Researcher: The target is a GIY-YIG nuclease family protein from Pseudomonadota: MDLRDHAPVAIRPTGPKRAIGRSGIPSERLIPIEIIGEPTAGPKAGVVYVLKSAYGYKVGRTRNVPARMRAFGVHLPIVYTIPFCAWFDDCHEAERRYHNMFATKRINGEWFDLTDSDVEKIRMRA

The starting nanobody, numbered sequentially along its chain, is: QVKLEESGGGSVQAGGSLRLSCAASGHTYSVYTMGWFRQVPGKEREGVARIRNSNGRTWYADSVRDRFTISQDNAKNTVYLQMNSLKLEDTAIYYCTLAEFPSDNPDAIPVVWGQGTQVTVSS

Predicted starting complex, target first:
Amino acid sequence: MDLRDHAPVAIRPTGPKRAIGRSGIPSERLIPIEIIGEPTAGPKAGVVYVLKSAYGYKVGRTRNVPARMRAFGVHLPIVYTIPFCAWFDDCHEAERRYHNMFATKRINGEWFDLTDSDVEKIRMRA
Amino acid sequence: QVKLEESGGGSVQAGGSLRLSCAASGHTYSVYTMGWFRQVPGKEREGVARIRNSNGRTWYADSVRDRFTISQDNAKNTVYLQMNSLKLEDTAIYYCTLAEFPSDNPDAIPVVWGQGTQVTVSS
């Protein structure tokens, strides 16, 4: 078993085996593996997303998924995947709720030492 | 700029022990994780053990659990990897790493790698 604070990205979004460019951005760093729910038109609608890395999980929010995922692909120099993003009618409230729910597991900022069970709670929008 | 001073590598017979050390300086953030990755030639680097300075939480690869112990001396900004019951498959280059969690940029985790130290286990 390999060393993981998080599941490995052995990486396959659906479809072919992933290619990893050295200085390029592999598609699994730009595209969530799963998208849960559907966008709504409300002014607070957006996603809560989860990034998974050897150093922990980032739990964040965005109203613009492609732009946010691209920014991570350019600026976050570690290996990570994006297990999912989930749509909420109020993504700010949703993110705050999960940050509070997991506050005792916070590493710093928006990074947390989550378990698979913790991540599943977010995925199920519990 | 972050500097990592590694020591403690070498050769040992199977079943033996080694202790790696890594001292850090120049890091600017108060929350970070230090530890080791290792690499066998021709294979990808794999994580071995890590410890978070702020709460002492440790993490180990399954292949080394119960044989290796990571510890820290925060007064010296130094981490140690005690490697017991060494096996031939533990032969690798061991790289100390430091990953910081910036308080002013939660989207970043800067990582610094040491030069690496050879660990060779022989029968």
């Amino acid at each position: 078993m390999d060393l993981r604070d998080h599941a490995p990205v052995a990486i396959r979004p659906t479809g072919p085996k992933r290619a990893i460019g050295r200085s390029g951005i592999p598609s699994e760093r730009l595209i969530p593996i799963e998208i849960i729910g559907e966008p709504t038109a409300g002014p607070k609608a957006g996603v809560v997303y989860v990034l998974k890395s050897a150093y922990g999980y980032k739990v964040g929010r965005t109203r613009n998924v492609p732009a946010r995922m691209r920014a991570f692909g350019v600026h976050l120099p570690i290996v990570y995947t994006i297990p999912f993003c989930a749509w909420f009618d109020d993504c700010h409230e949703a993110e705050r709720r999960y940050h509070n729910m997991f506050a005792t597991k916070r590493i710093n900022g928006e990074w947390f030492d989550l378990t698979d069970s913790d991540v599943e709670k977010i995925r199920m929008r519990a | 700029q972050v500097k990592l001073e590694e020591s403690g590598g070498g050769s040992v017979q199977a079943g033996g022990s080694l202790r790696l050390s890594c001292a850090a300086s120049g890091h600017t953030y108060s929350v970070y994780t230090m530890g080791w990755f290792r690499q066998v030639p021709g294979k990808e680097r794999e994580g071995v053990a890590r410890i978070r300075n702020s709460n002492g939480r440790t993490w180990y690869a399954d292949s080394v659990r119960d044989r290796f112990t990571i510890s820290q001396d925060n007064a010296k900004n130094t981490v140690y990897l005690q490697m017991n019951s060494l096996k031939l498959e533990d032969t690798a280059i061991y790289y100390c790493t430091l990953a910081e969690f910036p308080s002013d940029n939660p989207d970043a985790i800067p990582v610094v790698w040491g030069q690496g130290t050879q660990v060779t286990v022989s029968s």

Modeller: Every structure and binding outcome here is predicted from modelled complexes, not measured.

Researcher: What does T33I/D107W do to the binder?

Modeller: T33 in CDR1 has no steady contact. D107 in CDR3 forms salt bridges with target K58 and R68, touches F72 and lies near the like-charged E110. The pair is expected to hurt and is dropped. No reliable pose emerges to explain why.

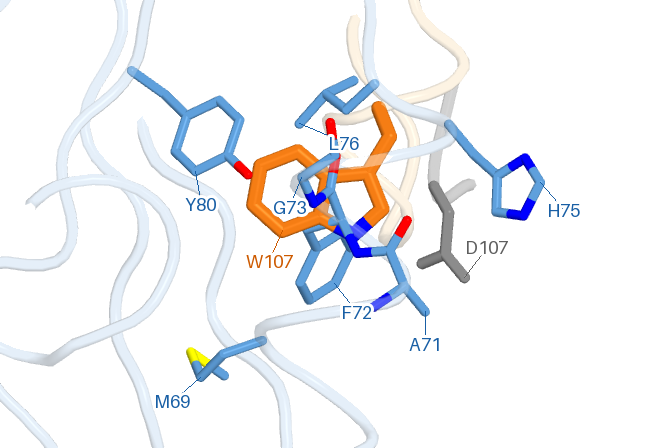
D107W overlaid on the earlier pose near target F72 and H75, with the old side chain gray, the new orange and target residues blue. Dashes in these pictures mark polar contacts in a single prediction; the text follows the consensus of the predictions, so the two can differ.

Researcher: And G35V/S54R/S103A?

Modeller: G35 and S54 lack steady contacts, while S103 grazes target N108. The modelled interface improves, making this the current lead. Only V35 finds a new partner, target Y55, and the shifted pose adds a hydrogen bond from binder T97 to that tyrosine. Enclosing the ring may help, though no edit is isolated.

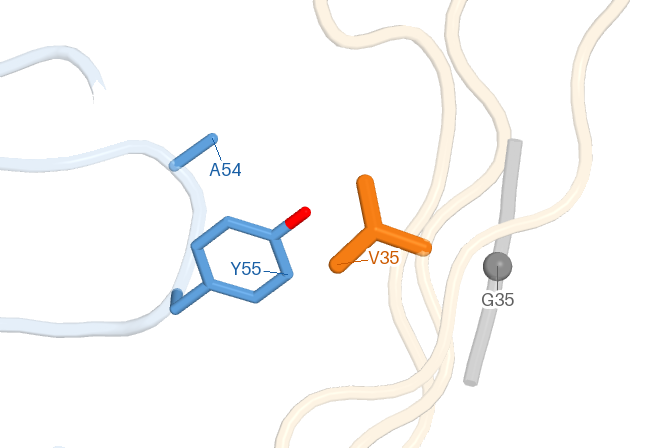
G35V beside target A54 and Y55, with the old binder overlaid.

Researcher: What about T33I/P110R?

Modeller: T33 now brushes target I107, and P110 has no steady partner. These edits are expected to help and are kept. I33 rests against target I107, plausibly a better hydrophobic match, while R110 only skims target M1.

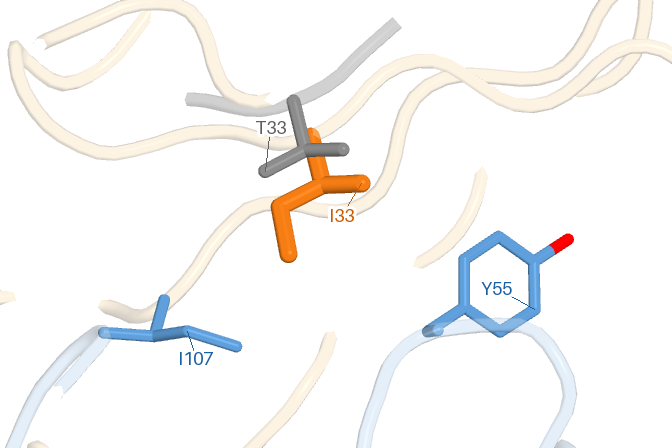
T33I beside target Y55 and I107.

Researcher: How does I33Y/D107W fare?

Modeller: I33 contacts target I107, and D107 pairs with target K58. The modelled interface deteriorates sharply, so the current lead stays. Tyrosine may be too bulky here, but without a dependable pose that is a guess.

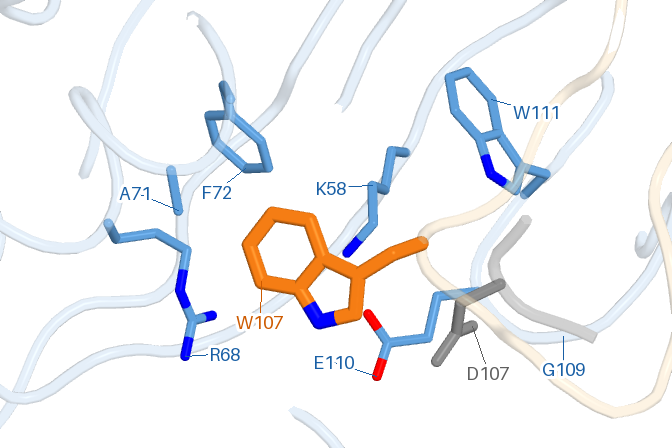
D107W near target K58, F72 and W111.

Researcher: And R52W, in CDR2?

Modeller: R52 touches target I107 and hydrogen-bonds to the R106 backbone. The prediction is essentially unchanged, so arginine stays. W52 spreads across target K105, R106, I107 and D113, while binder R54 takes over the backbone bond, perhaps making an even trade.

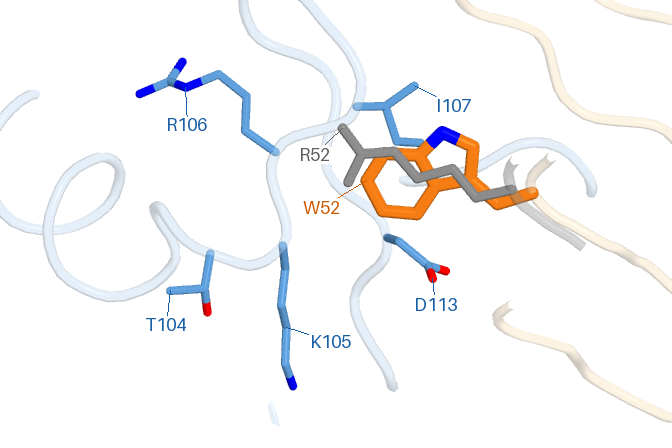
R52W near target K105, R106, I107 and D113.

Researcher: What happens with I33L/R50S/D107T?

Modeller: I33 meets target I107, and D107 target K58. R50 bonds to the target's A54 backbone, lies against Y55 and forms a salt bridge with D113. This set is expected to hurt badly and is discarded. L33 moves to target Y55, T107 contacts target K58, E110 and W111, and S50 holds nothing. Losing arginine's reach is one likely cause.

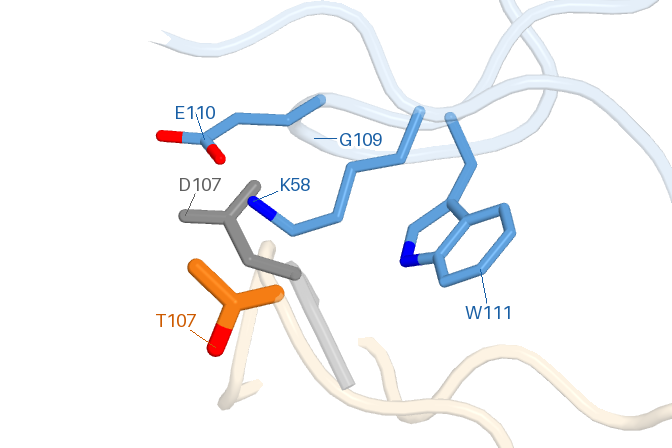
D107T near target K58, E110 and W111.

Researcher: And R50T/P106E?

Modeller: R50 has those same partners, and P106 sits against target G109. The modelled interface deteriorates, so neither is kept. T50 merely grazes target A54, and E106 target K58. Both the lost salt bridge and the loss of proline's rigidity could matter.

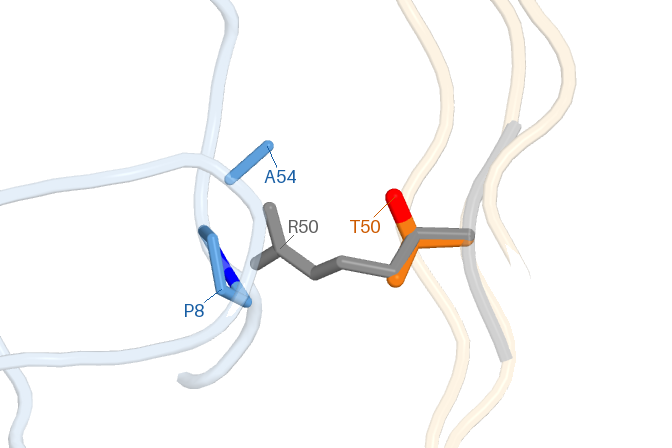
R50T near target P8 and A54, with the old binder overlaid.

Researcher: What does A99I/P106R do?

Modeller: A99 touches target Y55, and P106 target G109. The pair is expected to hurt and is left out. I99 still meets target Y55, but R106 hardly reaches target K58, and binder I33 and F37 lose packing. Extra bulk or a changed loop shape may displace them.

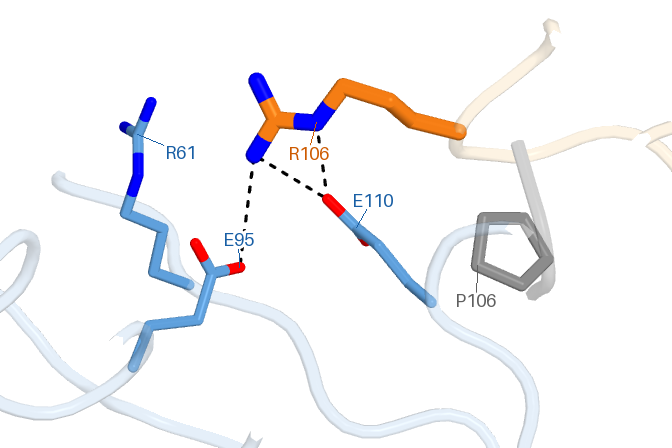
P106R near target R61, E95 and E110, with the old binder overlaid.

Researcher: How about D107W/A108G?

Modeller: D107 pairs with target K58 but sits near the acidic E110; A108 has no steady contact. The modelled interface improves, and both edits carry forward. W107 lies against target A71, F72, H75 and L76, with a backbone hydrogen bond to W111. G108 brushes that same target tryptophan. Glycine's flexibility may let the large ring settle, although the earlier D107W variants also differ elsewhere.

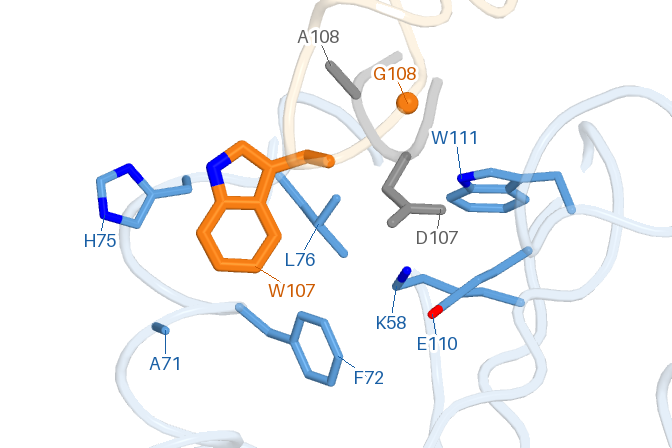
D107W/A108G near target A71, F72, H75, L76 and W111.

Researcher: And F101Q/W107H?

Modeller: F101 contacts target I107 and W111, and its backbone bonds to N108. W107 covers the patch around target F72. The edits are expected to hurt greatly and are dropped. No trustworthy pose remains, possibly because two large hydrophobic side chains turn more polar at once.

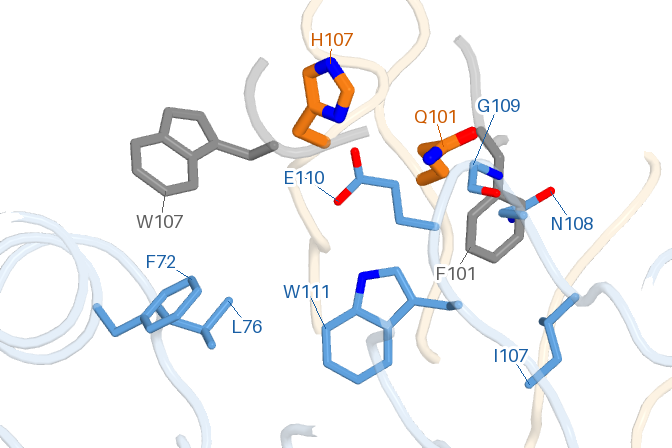
F101Q/W107H near target F72, I107 and W111.

Researcher: What comes of W107D/I109V?

Modeller: W107 covers that patch, while I109 nestles among target Y55, I78 and W111. The modelled interface deteriorates, and the current lead stands. D107 forms salt bridges with target K58 and R68, and V109 touches target P77 and I78. Reduced packing against the target's aromatic rings probably contributes.

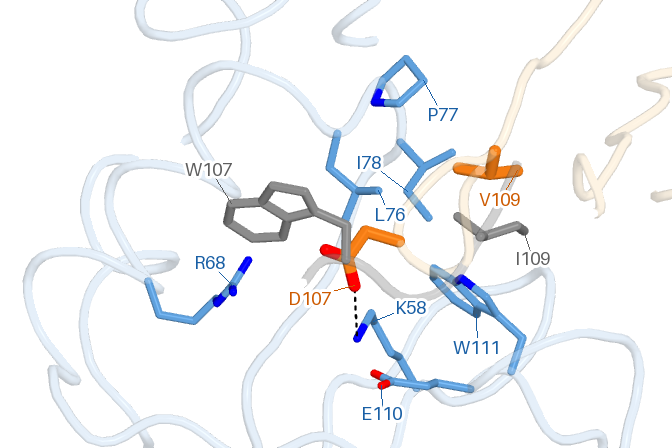
W107D/I109V near target K58, R68, P77 and I78.

Researcher: And R50Q/F101L?

Modeller: R50 bonds to the target's A54 and Y55 backbone and pairs with D113; F101 meets target I107, N108 and W111. This round is expected to hurt severely and is discarded. Q50 makes only glancing contacts, and L101 touches target Y55 and W111 but loses I107. Glutamine lacks arginine's charge and leucine is smaller than phenylalanine, so either could be responsible.

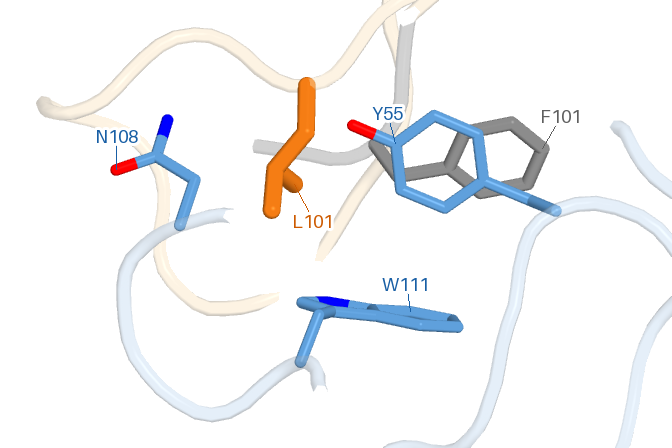
F101L near target Y55, N108 and W111, with the old binder overlaid.

Researcher: What about R52N alone?

Modeller: R52 now bonds to the target's R106 backbone, touches I107 and forms a salt bridge with D113. The edit is expected to help and joins the current lead. N52 simply hydrogen-bonds to target D113. With binder R50 and R57 also at that aspartate, a short neutral residue may relieve crowded positive charge.

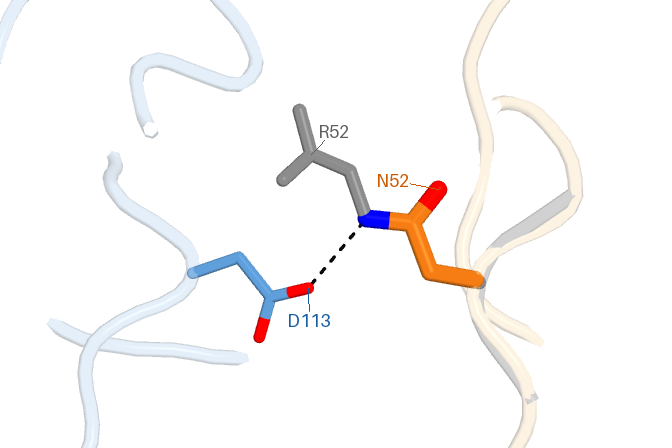
R52N beside target D113, with the old binder overlaid.

Researcher: How does V31E/I109F do?

Modeller: V31 rests on target I107, and I109 on target Y55, I78 and W111. The modelled interface deteriorates markedly, so both are rejected. E31 only skims target I107 and N108. F109 keeps the same partners, but the pose moves and binder W107 loses its backbone bond. Charge beside a hydrophobic residue, or an oversized ring, could explain it.

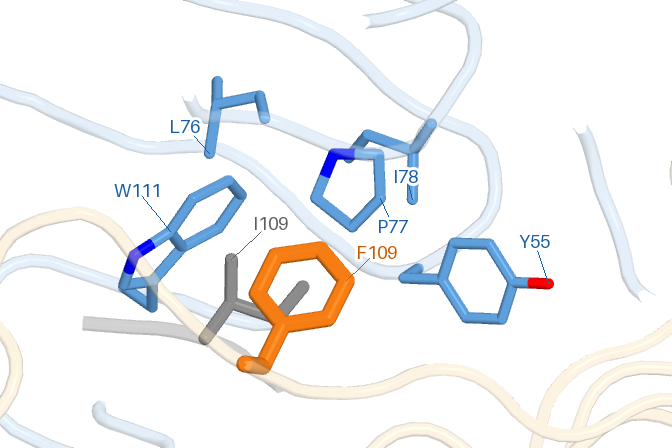
I109F near target Y55, I78 and W111.

Researcher: And W59H/A99Y?

Modeller: W59 touches target M1, and A99 target Y55. This pair is expected to hurt a great deal and is dropped. No pose is convincing. Both larger replacements for A99 fare poorly, suggesting limited room, but each comes with another edit.

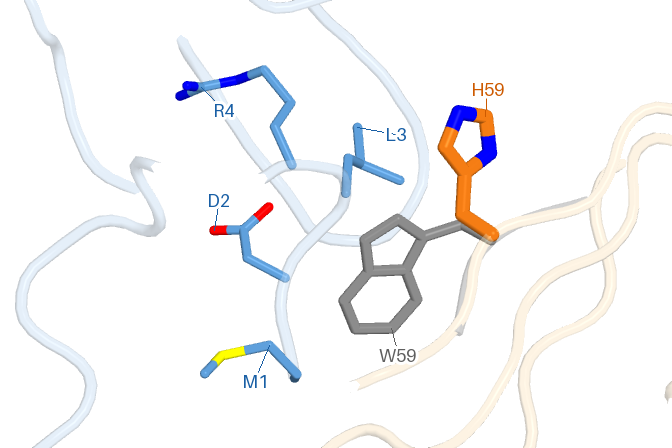
W59H overlaid on the earlier pose near target M1, D2 and L3.

Researcher: What does I33V/V35G/R57G give?

Modeller: I33 contacts target Y55 and I107, and V35 also meets that tyrosine. R57 pairs with target D113 and bonds to the L114 backbone. The modelled interface deteriorates steeply, and nothing is kept. V33 retains only target I107, G35 loses contact and G57 scarcely reaches target D113. Smaller side chains seem to strip support from two central target residues together.

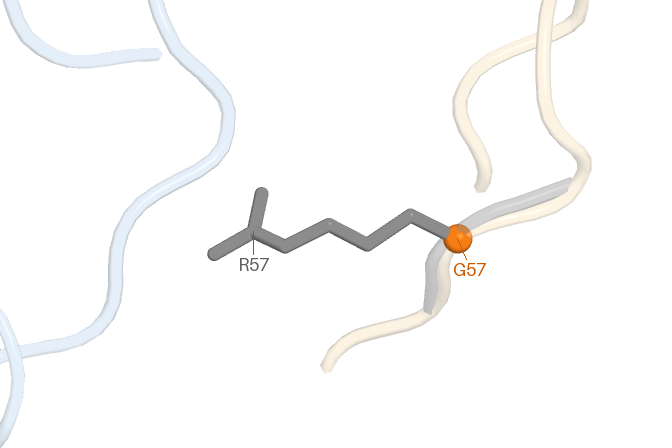
R57G with the old binder overlaid and no target residue close enough to draw.

Researcher: And I109T?

Modeller: I109 sits among target Y55, I78 and W111. The edit is expected to hurt, so isoleucine stays. T109 shifts to target L76 and P77, and binder F101 and W107 each lose a contact. This lone edit suggests that a smaller, polar side chain fills the hydrophobic site poorly.

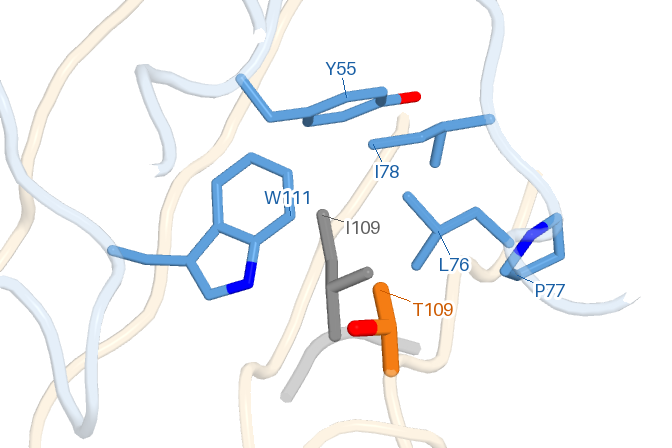
I109T near target Y55, L76, P77, I78 and W111.

Researcher: What about R54G/W107D?

Modeller: R54 bonds to the target's R106 backbone. W107 touches target A71, F72 and H75, and its backbone bonds to W111. The modelled interface holds about level, and the current lead stays. G54 loses contact, while D107 regains salt bridges with target K58 and R68. These may offset the lost packing, so tryptophan appears dispensable here.

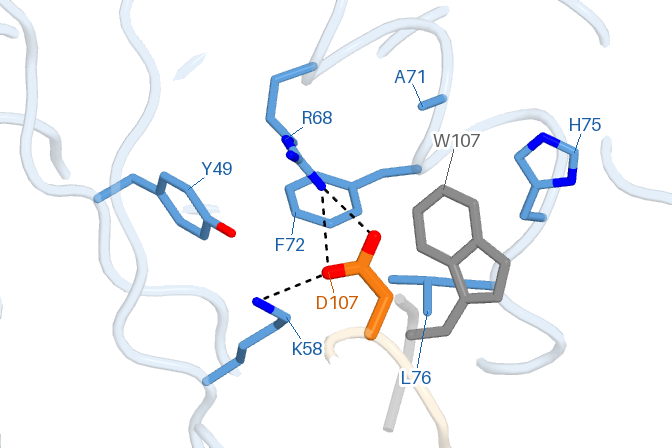
W107D near target K58, R68, F72 and H75.

Researcher: Which design is best overall?

Modeller: The one carrying T33I/G35V/R52N/S54R/S103A/D107W/A108G/P110R, whose modelled interface is confident and far better than the start: QVKLEESGGGSVQAGGSLRLSCAASGHTYSVYIMVWFRQVPGKEREGVARINNRNGRTWYADSVRDRFTISQDNAKNTVYLQMNSLKLEDTAIYYCTLAEFPADNPWGIRVVWGQGTQVTVSS

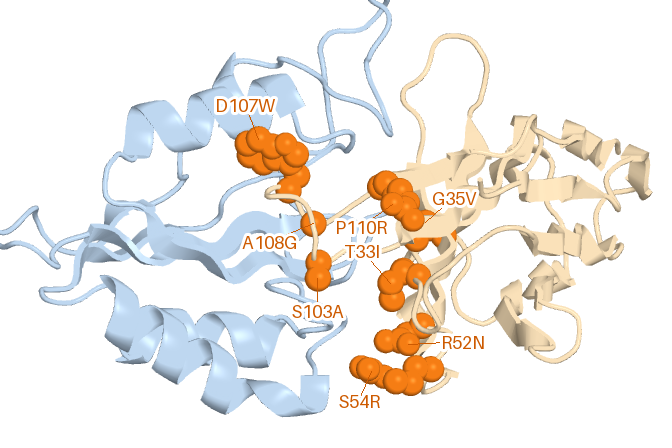
The final complex, with the target pale blue, the binder pale orange and changed side chains as orange spheres.

Researcher: What does this target want from a binder?

Modeller: The predictions favor hydrophobic packing around target Y55, I107 and W111, supplied by binder V31, I33, V35, F101 and I109, with a small A99. At target D113 they favor long, positive side chains at binder positions 50 and 57, beside a neutral N52. Binder position 107 can offer tryptophan, next to G108, to the target's helix around F72, or aspartate to its K58 and R68.

They disfavor shortening binder R50 or R57, replacing F101 or P106, enlarging A99, and making I109 smaller, polar or aromatic. Of those warnings, only I109T rests on an isolated edit.